Student: The target is a BlaI/MecI/CopY family transcriptional regulator from Congzhengia: MAQNQEISGAELTVMKALWQGNCPMKVQDVCDALSGSKWKYKTVATLLLRLEEKGAVICQKDGRTNCYTPVLDKEEYTKAQTKNFVQKLYNGSAKALAVSLFQSDDMTKDDIEEIRRLFDL

The starting binder is this nanobody: QVQLVESGGGLVQAGGSLRLSCAASRRTLGPFIIAWFRQAPGKEREFVAKINWNDGSTTYGDSVKGRFTISRDNAEYLVYLQMDSLKPEDTAVYYCAAGSALSTSSSVRTFPYWGQGTQVTVSS

Backbone model:
Amino acid sequence: MAQNQEISGAELTVMKALWQGNCPMKVQDVCDALSGSKWKYKTVATLLLRLEEKGAVICQKDGRTNCYTPVLDKEEYTKAQTKNFVQKLYNGSAKALAVSLFQSDDMTKDDIEEIRRLFDL
Amino acid sequence: QVQLVESGGGLVQAGGSLRLSCAASRRTLGPFIIAWFRQAPGKEREFVAKINWNDGSTTYGDSVKGRFTISRDNAEYLVYLQMDSLKPEDTAVYYCAAGSALSTSSSVRTFPYWGQGTQVTVSS
């Protein structure tokens, strides 16, 4: 029927906690990993439920407690999102993205020199 | 618990047909992609076909396009691979796999759940 819904920014934040954590994770484990985000337990639980409905995670019971494990692969998701970003904003030119990144205020001379050394340029 | 069990493999003459089945748990059948991969002796696993359980959309590997058909049976929780016009190079262990419907890749790494495989042998 309709295309699967995309992961929202809030949902991606939860996914990042799952990808970095020791899965399976309880809702409270995710909350603890996101302590800087100030999200309440119910908010995290709702996001995990939405992620499960979208097929990004699977829920398993450990006794009475719901535990979550990611199904969506981080590296493949990141690659797909980067490709889509390059296609939409740089007309498919990975070169144009790379130039934009090197011209960024966030890229120091030391960063550029390190990259040059890594690629033997 | 995502469980996948393949069946339907066997020996078949070149030019013949065979249908593989993949039985999946109910949890696999929601927002998941079900795929078939195959592995011939000494080779890497090769993508064969995939189906989105929810919308029925399909994707095929170039080597099987036009000869193989993937389909689903919602009532029986089954995914089928109909293999027609079989060639000796189709000889392989065929695996059923499951991954997130959010993934668009046919890469092995996007499928965390795998069956044990079923042997298909095509004799000349």

Numbering sequentially along each chain, how does it sit?

Tutor: Every structure and outcome here is computed, not measured. In binder CDR3, L102 nestles among target Q5, I7, K54, A56 and L72, S100 hydrogen-bonds to the backbone of target G55, and P112 and Y113 cover target V71. In CDR1, R27 lies against target I58, and F32 against target G55 and V71.

Student: Would R109D disrupt binding to the target?

Tutor: Yes, predicted binding weakens, so the start remains the running best. Binder R109 in CDR3 forms salt bridges with target D73 and E75, whereas the mutant has no reliable placement. That acidic patch probably repels aspartate.

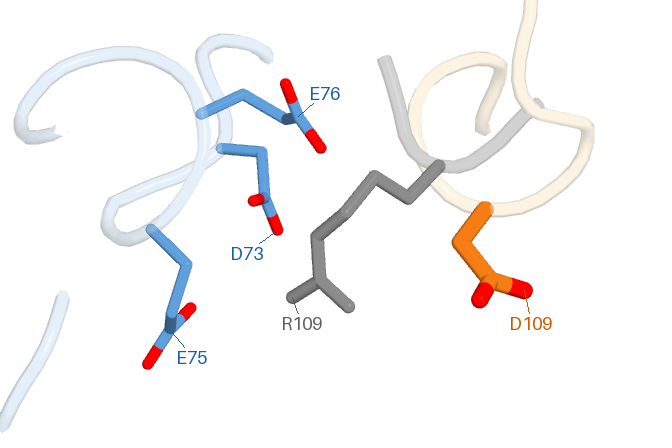
R109D beside target D73, E75 and E76, with the old side chain gray, the new one orange and target residues blue. Here and below, any dashes link polar atoms that lie close in one sampled model; the text goes by what most predictions agree on, which may be fewer bonds.

Student: After D55A, does the binder attach better?

Tutor: Yes, it is predicted to attach far better, and becomes the running best. Binder D55 in CDR2 only grazes target M1, and alanine has no lasting contact. Elsewhere, binder S107 gains a hydrogen bond to target E76. Shedding negative charge may suit this acidic site, but the contacts hardly explain so large a gain.

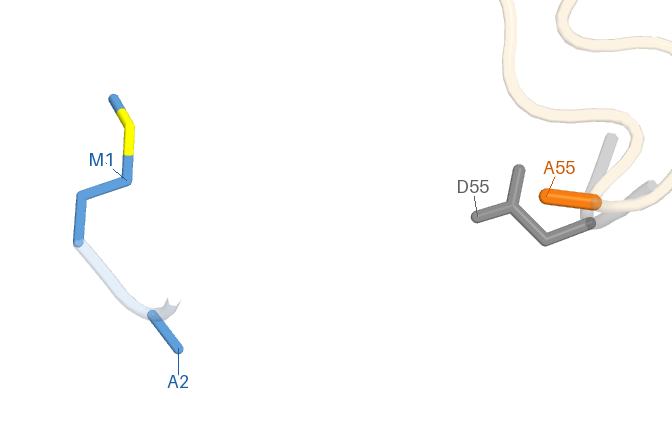
D55A with target M1 and A2.

Student: With P31G/N54R/S103L added, would the complex be more or less stable?

Tutor: More stable, by prediction, and all three carry forward. Binder R54 gains a hydrogen bond to the backbone of target E53, and L103 rests against target L72 and E76, where serine offered little. G31 loosens proline's contact with target K54 and G55. Binder R26 gains a salt bridge to target E52, while binder S105 and S107 lose hydrogen bonds to target E76. No single edit can take the credit.

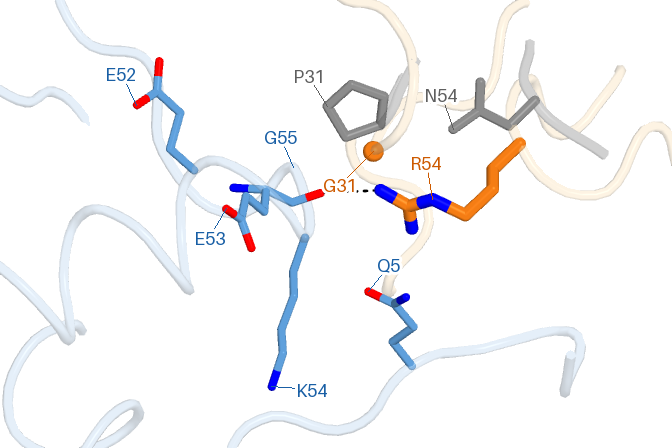
P31G and N54R with target Q5 and E52 through G55.

Student: Should G30Q/R109E/Y113K be considered a gain-of-binding mutant?

Tutor: No, it loses predicted binding and is set aside. R109E swaps a salt bridge, now with target E76, for likely repulsion. Y113K gives up contact with target V71, while binder position 30 skims target E53 either way. Acid at 109 again looks unsuitable, though it is not isolated here.

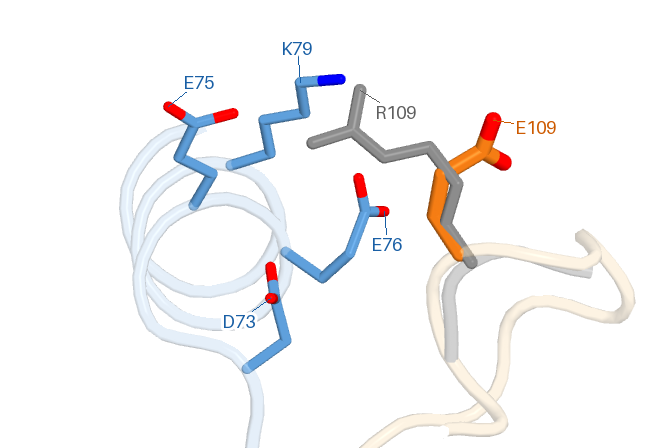
R109E with target D73, E75, E76 and K79.

Student: By your best estimate, does G31L/S100N/T104S strengthen, weaken or preserve binding?

Tutor: It greatly weakens predicted binding, leaving no dependable pose. Binder S100 bonds to target G55 and touches target L72, G31 lightly brushes the target, and T104 has no stable contact. Larger side chains at 31 or 100 may crowd the interface.

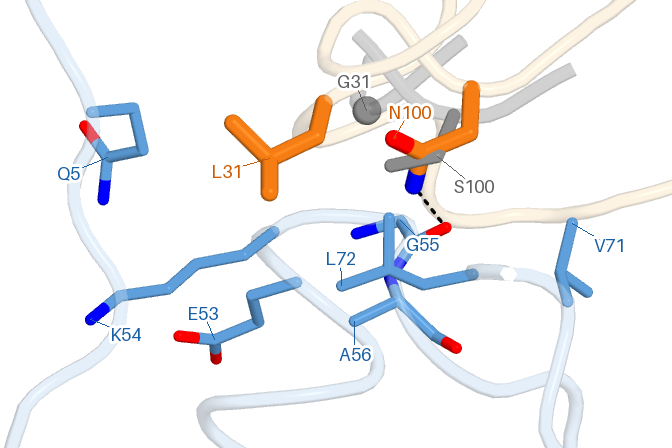
S100N and G31L with target E53 through A56, V71 and L72.

Student: Does G30I/S100R/S105L make the binder stickier?

Tutor: No, it is modelled as far less sticky, with no convincing placement. Binder G30 and S105 have little or no contact to lose. Suspicion therefore falls on S100R, since arginine may not fit where serine reaches the backbone of target G55.

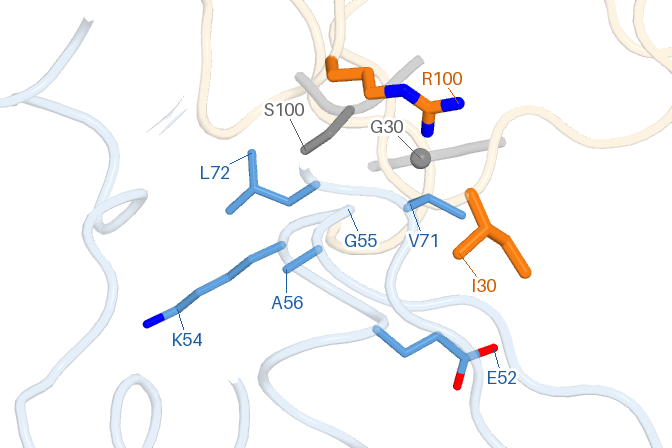
S100R and G30I with target E52, G55, V71 and L72.

Student: Would R26Y/R109Y/T110N disrupt binding?

Tutor: No, it enhances predicted binding and becomes the running best. Binder Y26 keeps contact with target I58 and hydrogen-bonds to target E52 and the C59 backbone, while binder R27 takes over the salt bridge to target E52. Y109 still leans on target E76, losing arginine's salt bridge but also its like-charge encounter with target K79. N110 touches target E76 less than threonine does. The richer CDR1 network plausibly helps, though the gain belongs to the set.

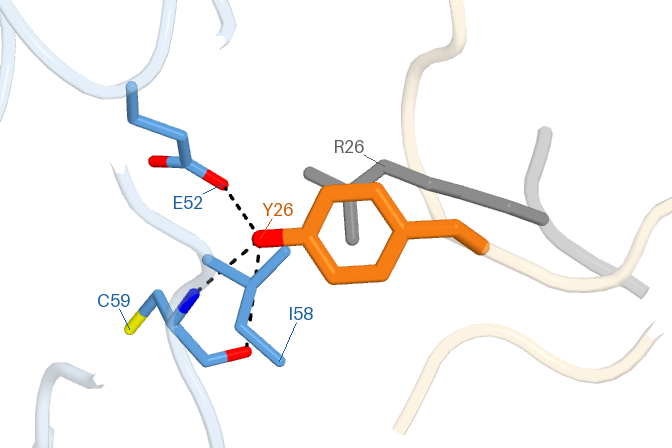
R26Y with target E52, I58 and C59.

Student: After Y26N/F32K/Y113F, does it attach better than before?

Tutor: No, it is expected to attach far less well, and its position becomes uncertain. The edits remove binder Y26's ring from target I58 and put a charge where binder F32 meets nonpolar target V71. Y113F keeps its ring, so is probably the mildest change.

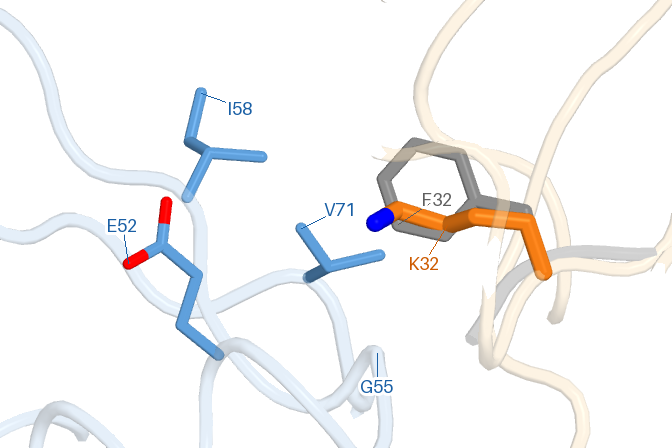
F32K with target E52, G55, I58 and V71.

Student: Would R54K/S107G/Y113S leave the complex more or less stable?

Tutor: Much less stable, as computed. Binder K54 lacks arginine's hydrogen bond to target E53 and merely brushes target Q5. G107 loses a faint contact with target E76. S113 no longer reaches target V71, and binder P112 loses it too. Keeping the charge at 54 does not keep the bond here, and uncovering the valine probably adds to the cost.

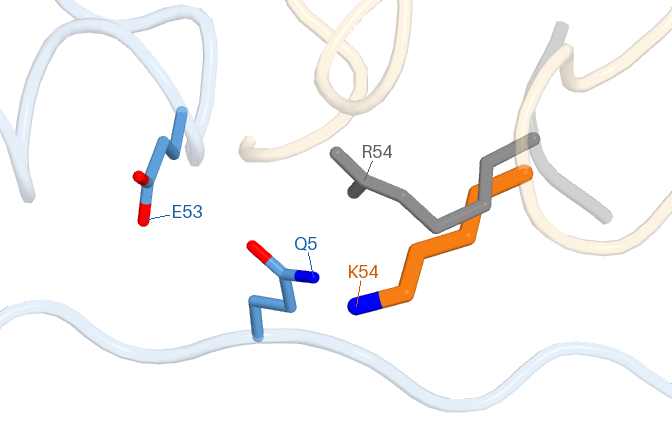
R54K with target Q5 and E53.

Student: Is T28V/G99Y/L103M a gain-of-binding mutant?

Tutor: No, the predicted loss is large. Binder M103 keeps contact with target E76 but loses leucine's hold on target L72 and Y77. Y99 finds no steady partner where glycine grazed target V71. V28 sits more snugly against target E52, but binder R27 loses its salt bridge there. Binder S100 also leaves target L72, so poorer packing around that leucine may contribute.

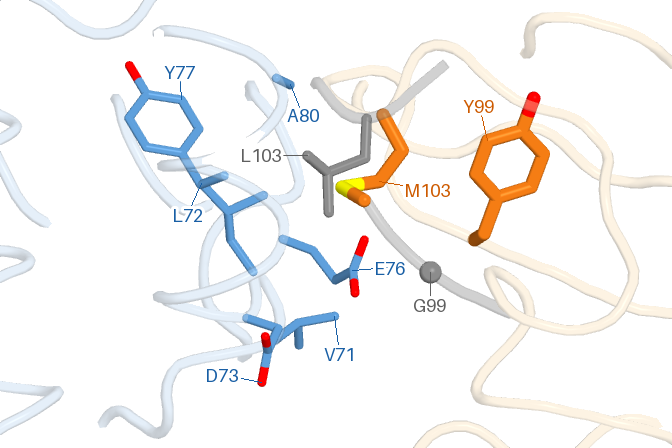
L103M and G99Y with target V71, L72, E76 and Y77.

Student: Would you estimate that Y26R/G31S/R54N strengthens, weakens or preserves binding?

Tutor: It weakens sharply, by this prediction, with no trustworthy pose. Binder Y26 and R54 supply hydrogen bonds to the backbone of target C59 and E53, while G31 makes only glancing contact. Both R26 and N54 occur in earlier designs that dock, so serine at 31, or the combination, may be responsible.

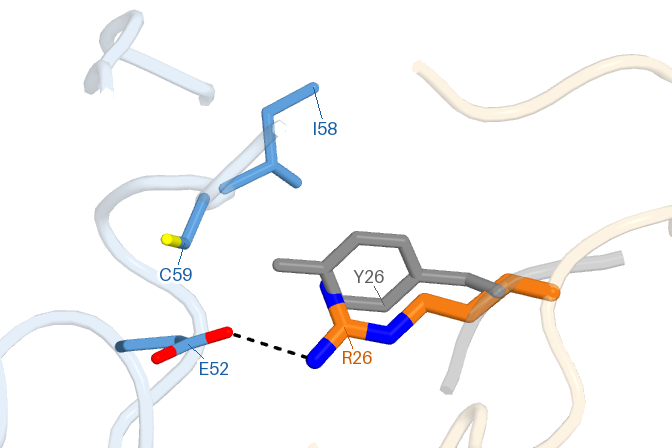
Y26R with target E52, I58 and C59.

Student: Does S100I/A101G/L102G make it stickier?

Tutor: No, far less sticky in the prediction, without a settled placement. S100I removes the hydroxyl suited to bonding with target G55, A101G trims a side chain skimming target K54, and L102G removes the leucine lodged among target Q5, E6, I7, A56 and L72. Two glycines may also slacken the loop.

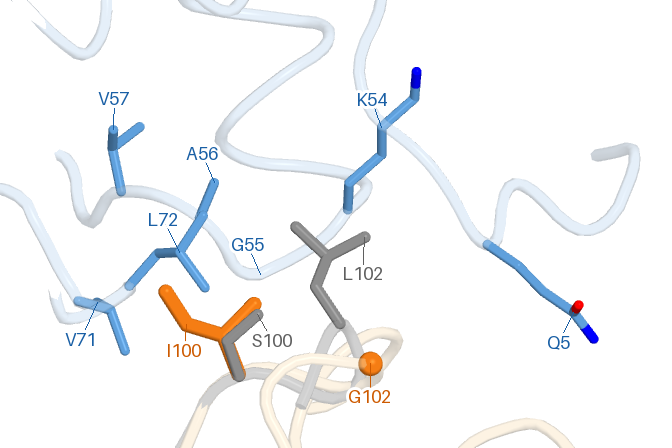
L102G and S100I laid onto the earlier design's pose, with target Q5, G55, A56 and L72.

Student: Would F32N/S100E/L103R disrupt binding?

Tutor: Yes, modelled binding is severely disrupted, and no clear pose emerges. Binder F32, S100 and L103 together cover target G55, V71, L72 and Y77. An amide and two charges probably suit that largely nonpolar surface poorly.

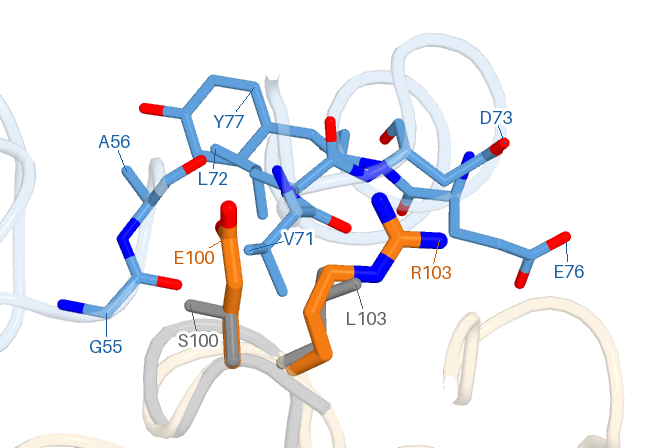
L103R and S100E laid onto the earlier design's pose, with target G55, L72, E76 and Y77.

Student: After L102P, does the binder attach better?

Tutor: No, predicted attachment is far poorer, with no reliable docking. This lone edit shows that binder position 102 matters. Proline probably cannot match leucine's reach toward target I7, A56 and L72, and may also bend the loop.

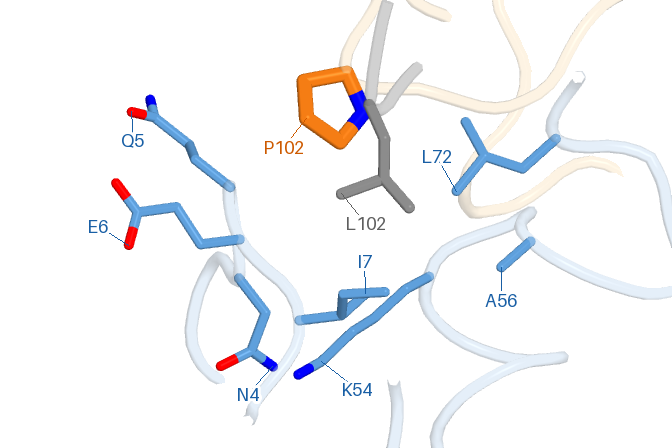
L102P laid onto the earlier design's pose, with target Q5, I7, A56 and L72.

Student: With Y26H/S100D/A101L, would the complex be more or less stable?

Tutor: Far less stable, as modelled, and its arrangement is unresolved. Histidine may not reproduce binder Y26's bonds to target E52 and C59. Aspartate puts charge where binder S100 meets target G55 and L72, and leucine adds bulk where binder A101 just brushes target K54. Any of these could contribute.

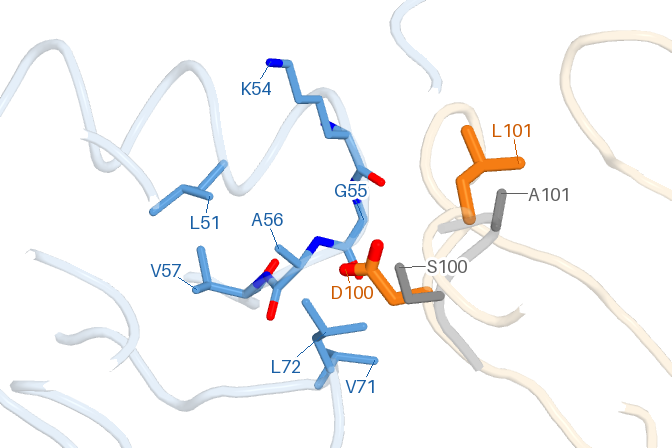
S100D and A101L laid onto the earlier design's pose, with target K54, G55, V71 and L72.

Student: Which design is best overall?

Tutor: The one carrying R26Y/P31G/N54R/D55A/S103L/R109Y/T110N: QVQLVESGGGLVQAGGSLRLSCAASYRTLGGFIIAWFRQAPGKEREFVAKINWRAGSTTYGDSVKGRFTISRDNAEYLVYLQMDSLKPEDTAVYYCAAGSALLTSSSVYNFPYWGQGTQVTVSS

It is predicted to bind far better than the start, with moderate confidence in its interface.

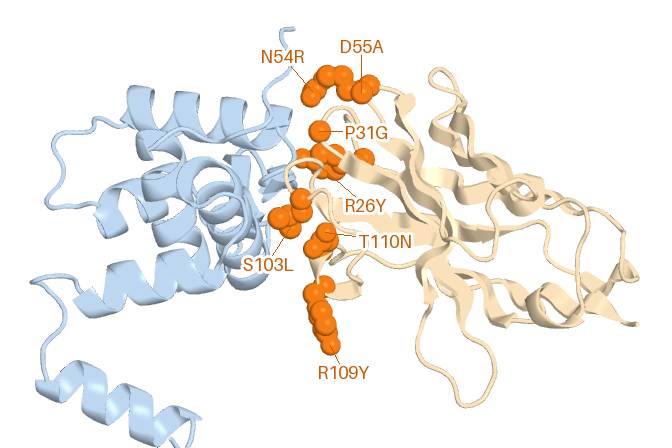
The whole final complex, with the target pale blue, the binder pale orange and side chains that differ from the start as orange spheres.

Student: What does this target want from a binder?

Tutor: The predictions favor a nonpolar core: binder leucines at 102 and 103 around target L72, and F32, P112 and Y113 over target V71. They also favor hydrogen bonds to the target backbone at G55, C59 and E53, from a small serine at binder position 100, tyrosine at 26 and arginine at 54, respectively. At the edges, binder R27 pairs with target E52, and binder Y109 rests on target E76.

They disfavor aspartate at binder positions 55 and 109, and proline at 102. Less certainly, because those edits come in groups, they argue against enlarging binder G31 or S100, or replacing the core's rings and leucines with small polar or charged side chains.